The target was a DUF190 domain-containing protein from Alphaproteobacteria: MQIPGQAVLLRIYTDENALSGAESLISVIVKRARAARLAGATVLRGRMGFGESARLHEVRPFDLSDNLPVVVEIVDEEFRLRSFLATLADLTDIGLVTFEKVEVLRYGGHRAEPRT

The starting design was a 70-residue minibinder: KRVIVYVDDPDATEADLVAIFRDVVRMLRARGETNTTISVQVMDGDLATGVLEGDIDGPPRLPDHVPVDS

Backbone model:
């Protein structure tokens, strides 16, 4: 296991129903994070994220939970996150924004390659 | 405290990720850590997808779309 790294977690709190024009605010934030090539972007609590196919993963239980508060969580170096947050200045419905220091561990990336 | 684990293996199965989560819990407990949340995310190039989350004292869970029982 590699030595743990130090990073910062940016949390952007918003309402599930918040919009930027005709698009959900969450989707706008996630798209911009992807365009900025941030190291890790995850939507927790609303379970929105992006991956290989750019799929969004939402869970919709049969009860009415569509209006839950949601948090976009993005992990990177602090200066990259602060620069990214500045690019969101045009979004008027962003709520609370917090930074938290986190420990980062990486698995699988340091194994020796097979020899020919 | 929050620990984020990036798994640099896009072919990792759910069972592999659960095993990694448990290994991290064991390491953190050996360090005397308490009140720690662990998030396991699979790396896909420059992007990560959250797959498991849990407390050091509890079982791992998938995001709200699929809970993990094991």
């Amino acid at each position: 296991m590699q030595i743990p790294g130090q990073a910062v977690l940016l949390r952007i709190y918003t309402d599930e129903n918040a919009l930027s024009g005709a698009e959900s605010l969450i989707s706008v934030i996630v798209k911009r994070a992807r365009a900025a090539r941030l190291a890790g972007a995850t939507v927790l609590r609303g379970r929105m994220g992006f991956g290989e196919s750019a799929r969004l993963h939402e869970v919709r239980p049969f009860d009415l939970s569509d209006n839950l508060p949601v948090v976009v969580e993005i992990v990177d170096e602090e200066f990259r996150l602060r620069s990214f947050l500045a690019t969101l200045a045009d979004l008027t419905d962003i709520g609370l924004v917090t930074f938290e220091k986190v420990e980062v561990l990486r698995y699988g990336g340091h194994r020796a390659e097979p020899r020919t | 405290k929050r620990v984020i684990v990036y798994v640099d293996d896009p072919d990792a199965t759910e069972a592999d990720l659960v095993a990694i989560f448990r290994d991290v819990v064991r390491m953190l407990r050996a360090r005397g850590e308490t009140n720690t949340t662990i998030s396991v995310q699979v790396m896909d190039g420059d992007l990560a997808t959250g797959v498991l989350e849990g407390d050091i004292d509890g079982p791992p869970r998938l995001p709200d779309h699929v809970p993990v029982d094991s």

The site included two stretches of target strand, Glu100 to Tyr107 and Ala41 to Arg45, and a helix carrying Val30 and Arg34. At the outset, the binder's first strand paired with the backbone of target Glu103 to Tyr107, while its helix covered target Leu105 and Tyr107. Every structure and binding effect here was computed, and none was measured.

We began with Val3Asn, in the binder's first strand, where valine rested against target Leu105. The modelled interface deteriorated sharply. The binder could no longer be placed reliably, probably because a polar amide suited this hydrophobic spot poorly. The starting design remained the current lead.

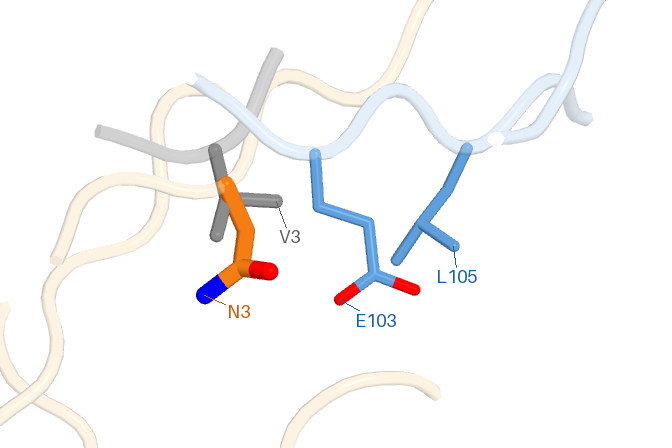
Val3Asn beside target Glu103 and Leu105, with the old side chain gray, the new one orange and target residues blue. Dashes in these pictures mark polar contacts in a single prediction; the discussion ignores those that don't recur across predictions.

The next candidate combined Met27Leu, in the helix, with Ala48Ser, in the third strand. Methionine had grazed target Leu105, and alanine target Ala41 and Thr42. The pair was predicted to be tolerated, but was not kept. Both replacements stayed at the margin, which may explain the indifference.

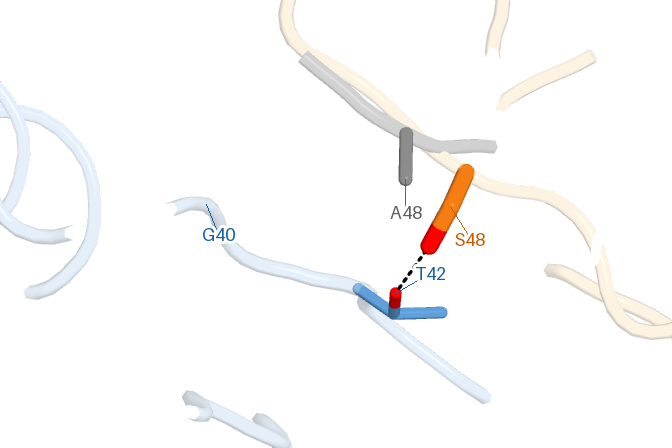
Ala48Ser near target Gly40 and Thr42.

Gln41Arg changed a second-strand residue that only brushed target Thr42. The modelled interface improved, and this became the current lead. Arginine formed a salt bridge with target Glu73, and the binder shifted, bringing its Ala48, His65 and Val66 against target Thr42, Leu44 and Arg45, respectively. The long, positive side chain plausibly helped settle the binder along this second stretch.

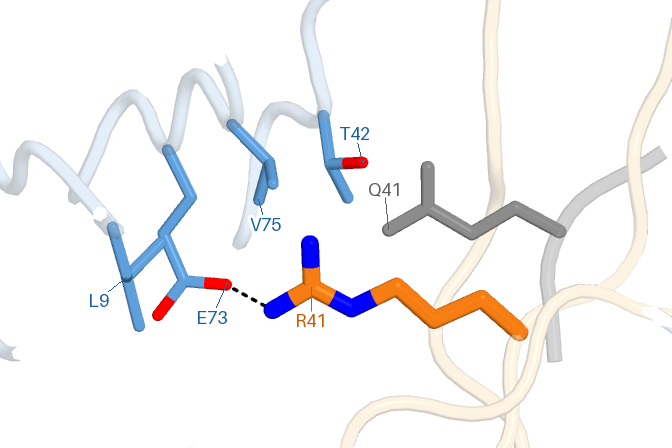
Gln41Arg among target Leu9, Thr42, Glu73 and Val75.

In the binder's tail loop, His65Val replaced a histidine lying against target Leu44, Arg45 and Gly46. By the model, binding was about as likely as before, so histidine stayed. Valine held only Leu44, and a salt bridge gained elsewhere may have offset lost hydrogen bonds to target Thr42 and Val43.

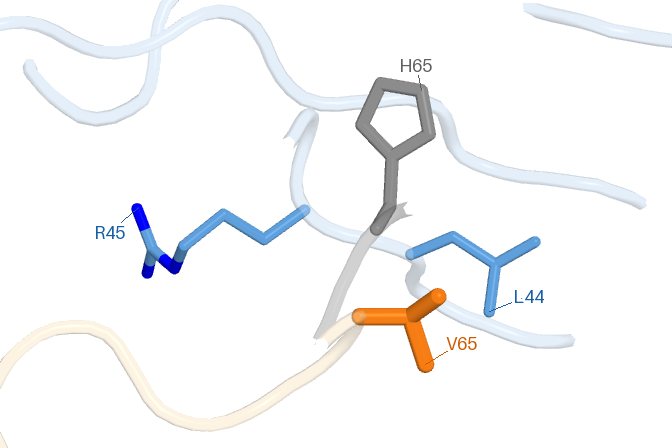
His65Val by target Leu44 and Arg45, with the old binder laid onto the new pose.

Val5Ile enlarged a first-strand side chain touching target Leu105 and Tyr107. The modelled interface held steady, and the current lead stood. Isoleucine retained only the Tyr107 contact, but its similar branched, hydrophobic shape apparently sufficed.

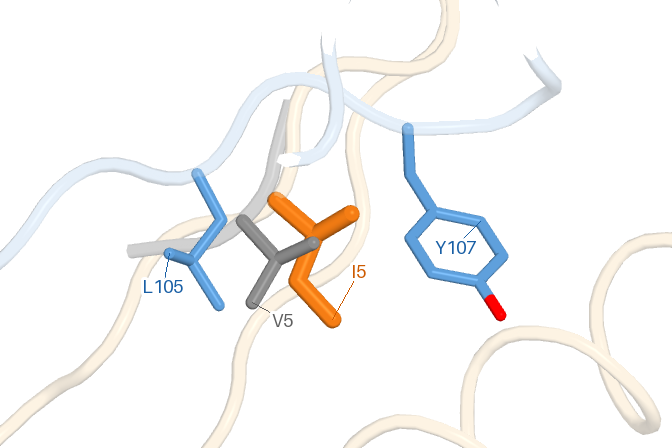
Val5Ile beside target Leu105 and Tyr107.

Asp64Asn neutralized a tail residue that had no consistent partner in the current lead. The prediction hardly moved, and aspartate was retained. Asparagine merely skimmed target Arg47, suggesting that little depended on this charge.

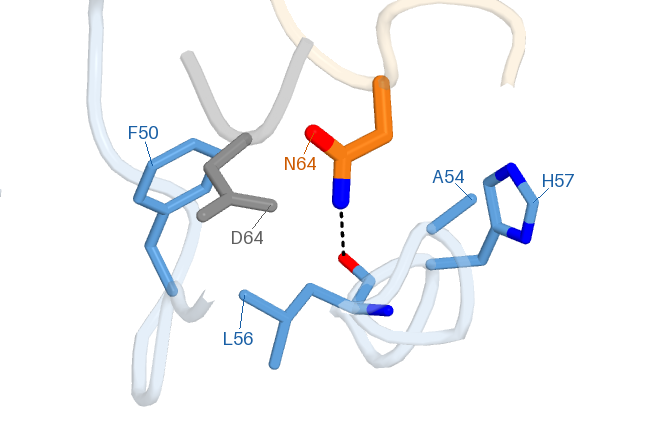
Asp64Asn with target Phe50, Ala54, Leu56 and His57, the old binder overlaid on the new pose.

Leu47Phe and Arg61Val came together. The third-strand leucine had lightly touched target Arg34 and Ala41, while the loop arginine had no lasting contact. This candidate was about equally likely to bind, by the model, and was set aside. Phenylalanine reached target Val30, and valine remained unengaged. As the pose shifted, the tail traded backbone hydrogen bonds, so gains and losses perhaps cancelled.

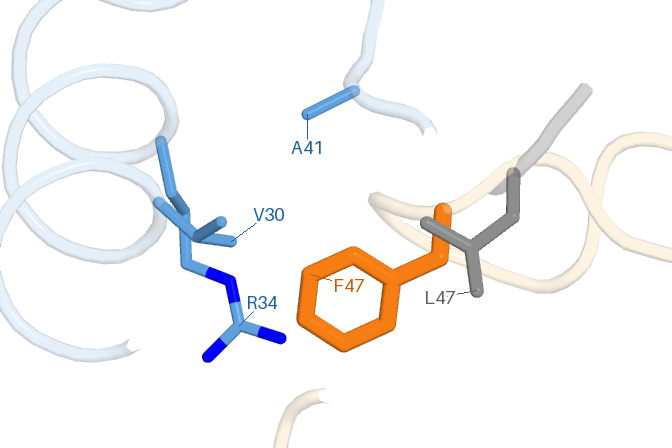
Leu47Phe near target Val30, Arg34 and Ala41.

Another pair was Lys1Ser and Pro63Leu. The binder's opening lysine had formed a salt bridge with target Glu103, and the tail proline had no regular partner. Together they were predicted to be advantageous, and both joined Arg41 in the current lead. Serine gave up the bridge, while leucine settled on target Leu44. The binder moved again, its Asp46 pairing with the backbone of target Ala41. The new hydrophobic contact was a plausible cause, although neither substitution was tested alone.

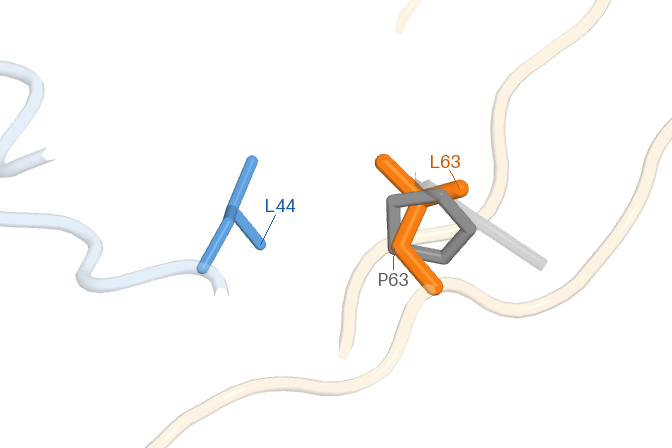
Pro63Leu by target Leu44, with the old binder superimposed on the new pose.

Asp46Gln altered that loop aspartate, which also lay against target Arg34 in a salt bridge. It was predicted to be tolerated, without displacing the current lead. Glutamine lost the bridge but kept the Arg34 packing and Ala41 pairing, and a hydrogen bond to the backbone of target Leu38 offered possible compensation.

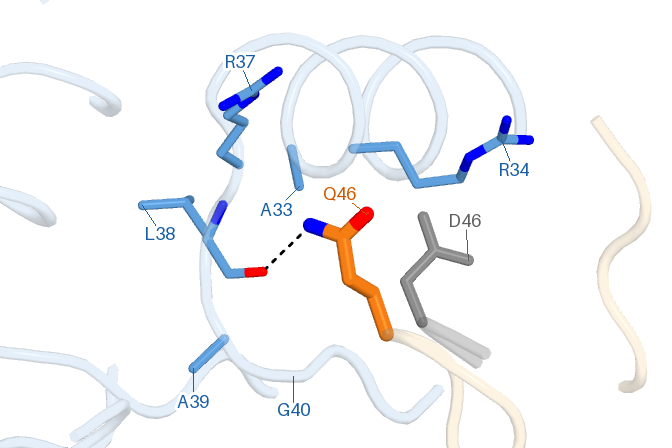
Asp46Gln near target Arg34, Arg37 and Leu38.

Asp46Asn put a shorter amide in place of the same partner of target Arg34. The modelled interface neither improved nor deteriorated, and aspartate stayed. Asparagine bonded to the backbones of target Leu38 and Ala41 but let go of Arg34, which therefore seemed dispensable to this position.

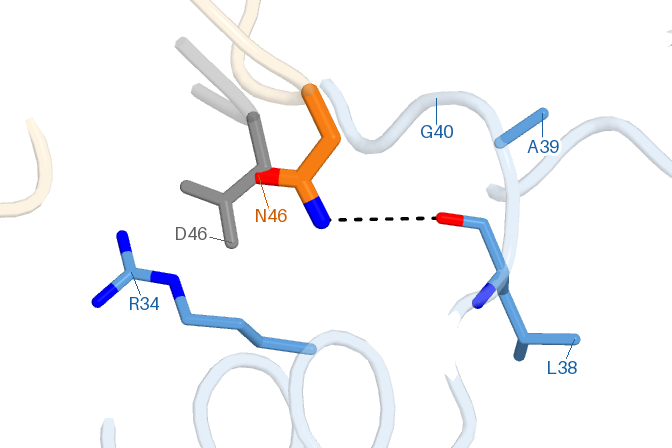
Asp46Asn beside target Arg34 and Leu38 to Gly40.

Asp46Ala cut the side chain facing target Arg34 down to a methyl group. Predicted binding was much the same, leaving the current lead in place. At this position only the backbone bond to target Ala41 survived, suggesting that the amides' extra hydrogen bond had not been needed either.

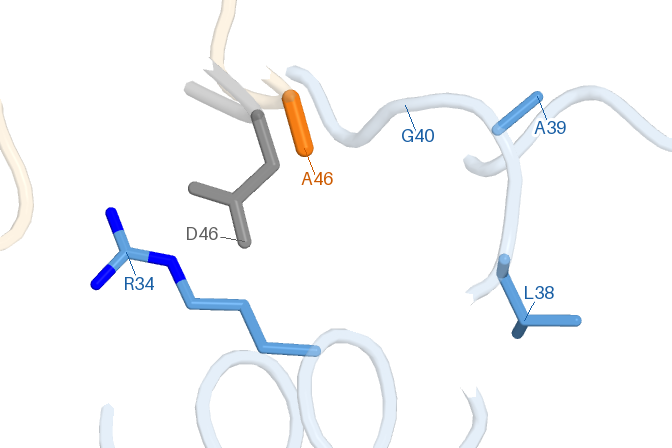
Asp46Ala with target Arg34 and Leu38 to Gly40.

His65Val then returned, in a tail that now carried Leu63 and whose histidine only grazed target Val43, Leu44 and Arg45. The candidate was more likely to bind, by the model, and became the current lead. Valine itself made only faint contact with Val43 and Leu44, while binder Met27 and Arg41 closed onto target Leu105 and Thr42, respectively. Its own contacts did not explain the gain, though histidine may have had less to lose in this pose than earlier.

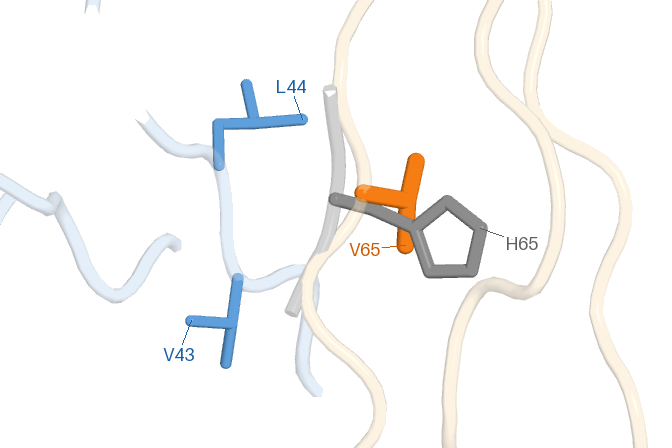
His65Val beside target Val43 and Leu44.

Tyr6Asp replaced a first-strand residue whose ring lay on target Ile3 and Val104, and whose backbone paired with target Leu105 and Tyr107. It was predicted to be damaging and was dropped. Aspartate preserved the pairing but lost the packing, and binder Arg41 lost its bridge to target Glu73. A short, charged group was presumably poor cover for that nonpolar patch.

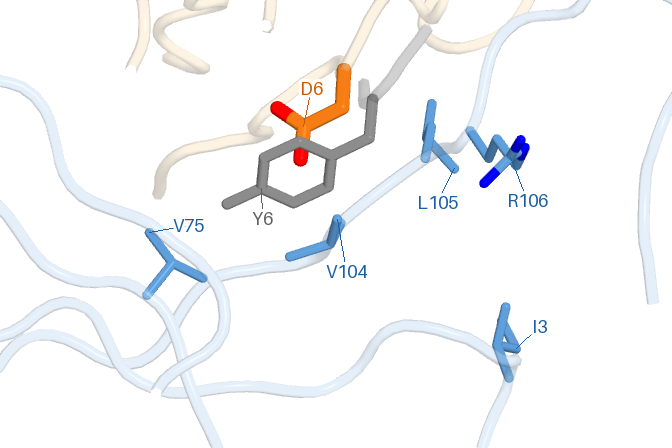
Tyr6Asp among target Ile3, Val75 and Val104 to Arg106.

On the same strand, Arg2Trp replaced an arginine that touched target Val102, bridged to Glu100 and sat near the like-charged Arg11. The modelled interface was comparable, and arginine stayed. Tryptophan lay against all three and hydrogen-bonded to Glu100. Added packing and relief from repulsion may have balanced the missing salt bridge.

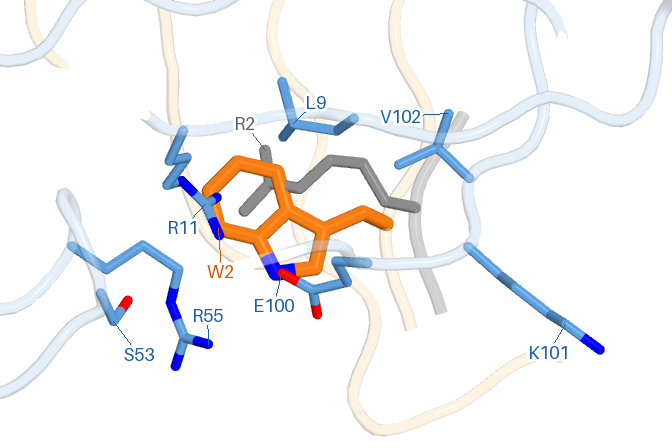
Arg2Trp near target Arg11, Glu100 and Val102.

Ala15Glu added a charge at a helix position with no persistent target contact. The predicted effect was neutral, and it was not adopted. Glutamate found no partner either, presumably lying outside the interface.

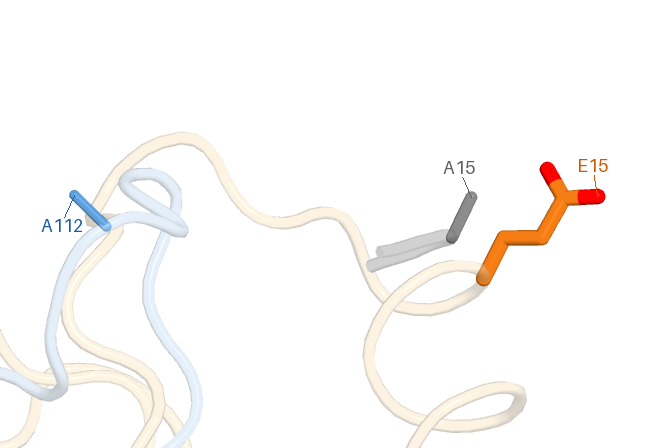
Ala15Glu shown with target Ala112.

Leu63Arg and Asp64Asn changed neighbors in the tail. Leucine had rested on target Leu44, and aspartate now held target Arg45 through packing, a salt bridge and backbone pairing. The combination was predicted to be tolerated, but was not carried forward. Arginine still leaned on Leu44, probably through its aliphatic stem, and asparagine kept just the backbone pairing, which apparently was enough.

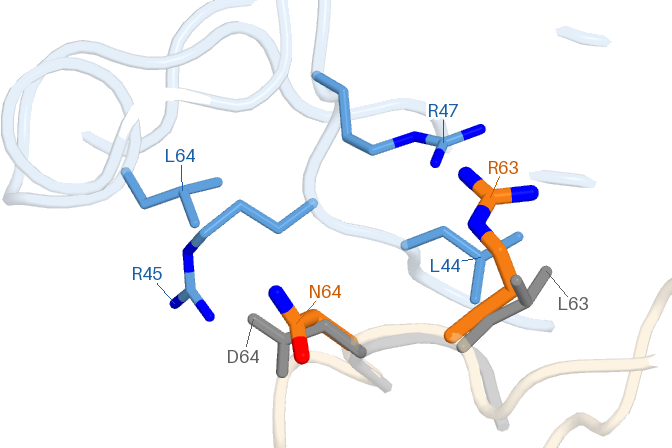
Leu63Arg and Asp64Asn near target Leu44, Arg45 and Arg47.

Met27Leu came with Arg41Thr. Methionine had touched target Leu105, while arginine engaged target Thr42 and Glu73. By the model, binding was about as likely, and the current lead stood. Both replacements made only glancing contact, and the Glu73 bridge disappeared. The contacts left this tolerance unexplained, although the substitutions adopted since Gln41Arg may have made the pose less dependent on arginine.

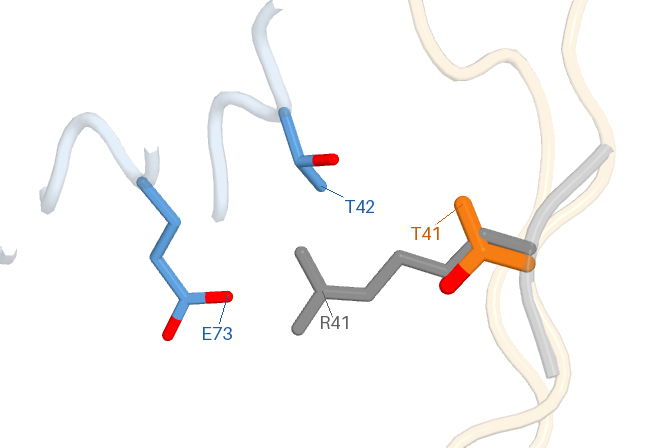
Arg41Thr beside target Thr42 and Glu73.

Asp46Gly removed the loop side chain that bridged to target Arg34. The modelled interface fared about the same, and aspartate was kept. Glycine still paired with target Ala41, and the backbone of binder Gly45 picked up Arg34. As with the other variants here, the main chain seemed to matter more than the side chain.

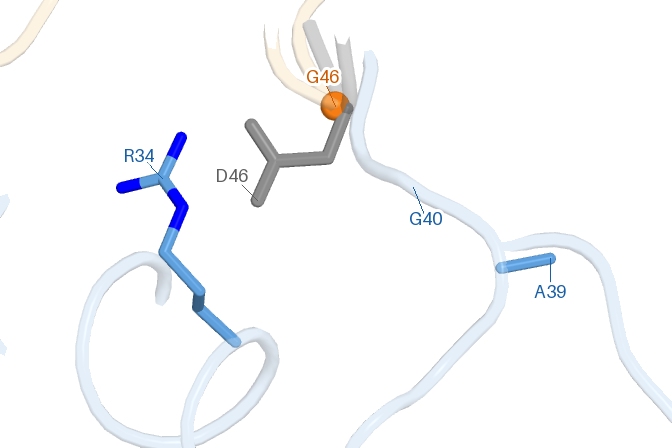
Asp46Gly near target Arg34, Ala39 and Gly40.

The best candidate overall carried Lys1Ser, Gln41Arg, Pro63Leu and His65Val: SRVIVYVDDPDATEADLVAIFRDVVRMLRARGETNTTISVRVMDGDLATGVLEGDIDGPPRLLDVVPVDS

Its interface was confidently predicted, and by the model it was far more likely to bind than the starting design.

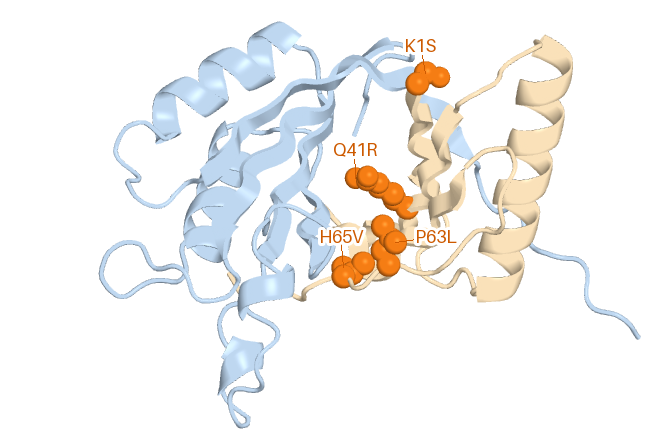
The final complex, with the target pale blue, the binder pale orange and side chains differing from the start as orange spheres.

So what did this target want from a binder? The predictions favored a strand paired with target Glu103 to Tyr107 and lined with hydrophobic side chains. The clearest preferences were for a nonpolar residue like binder Val3 on target Leu105, and a large ring like binder Tyr6 over target Ile3 and Val104. Small polar or charged replacements there were the ones to avoid. Binder position 5 accepted valine or isoleucine, while Ile4, Ile20 and Val24 added packing but were never varied.

Along target Ala41 to Arg45, the predictions favored further backbone pairing, through binder positions 46, 48, 64 and 66. They also favored a side chain at binder position 63 with enough hydrocarbon to cover target Leu44 and, in that setting, a compact valine at 65. Binder Arg41 helped when introduced opposite target Glu73, yet later appeared replaceable, as did the salt bridges from binder positions 2, 46 and 64. In these models, preserving strand pairing and hydrophobic cover seemed to count for more than any single charge pair.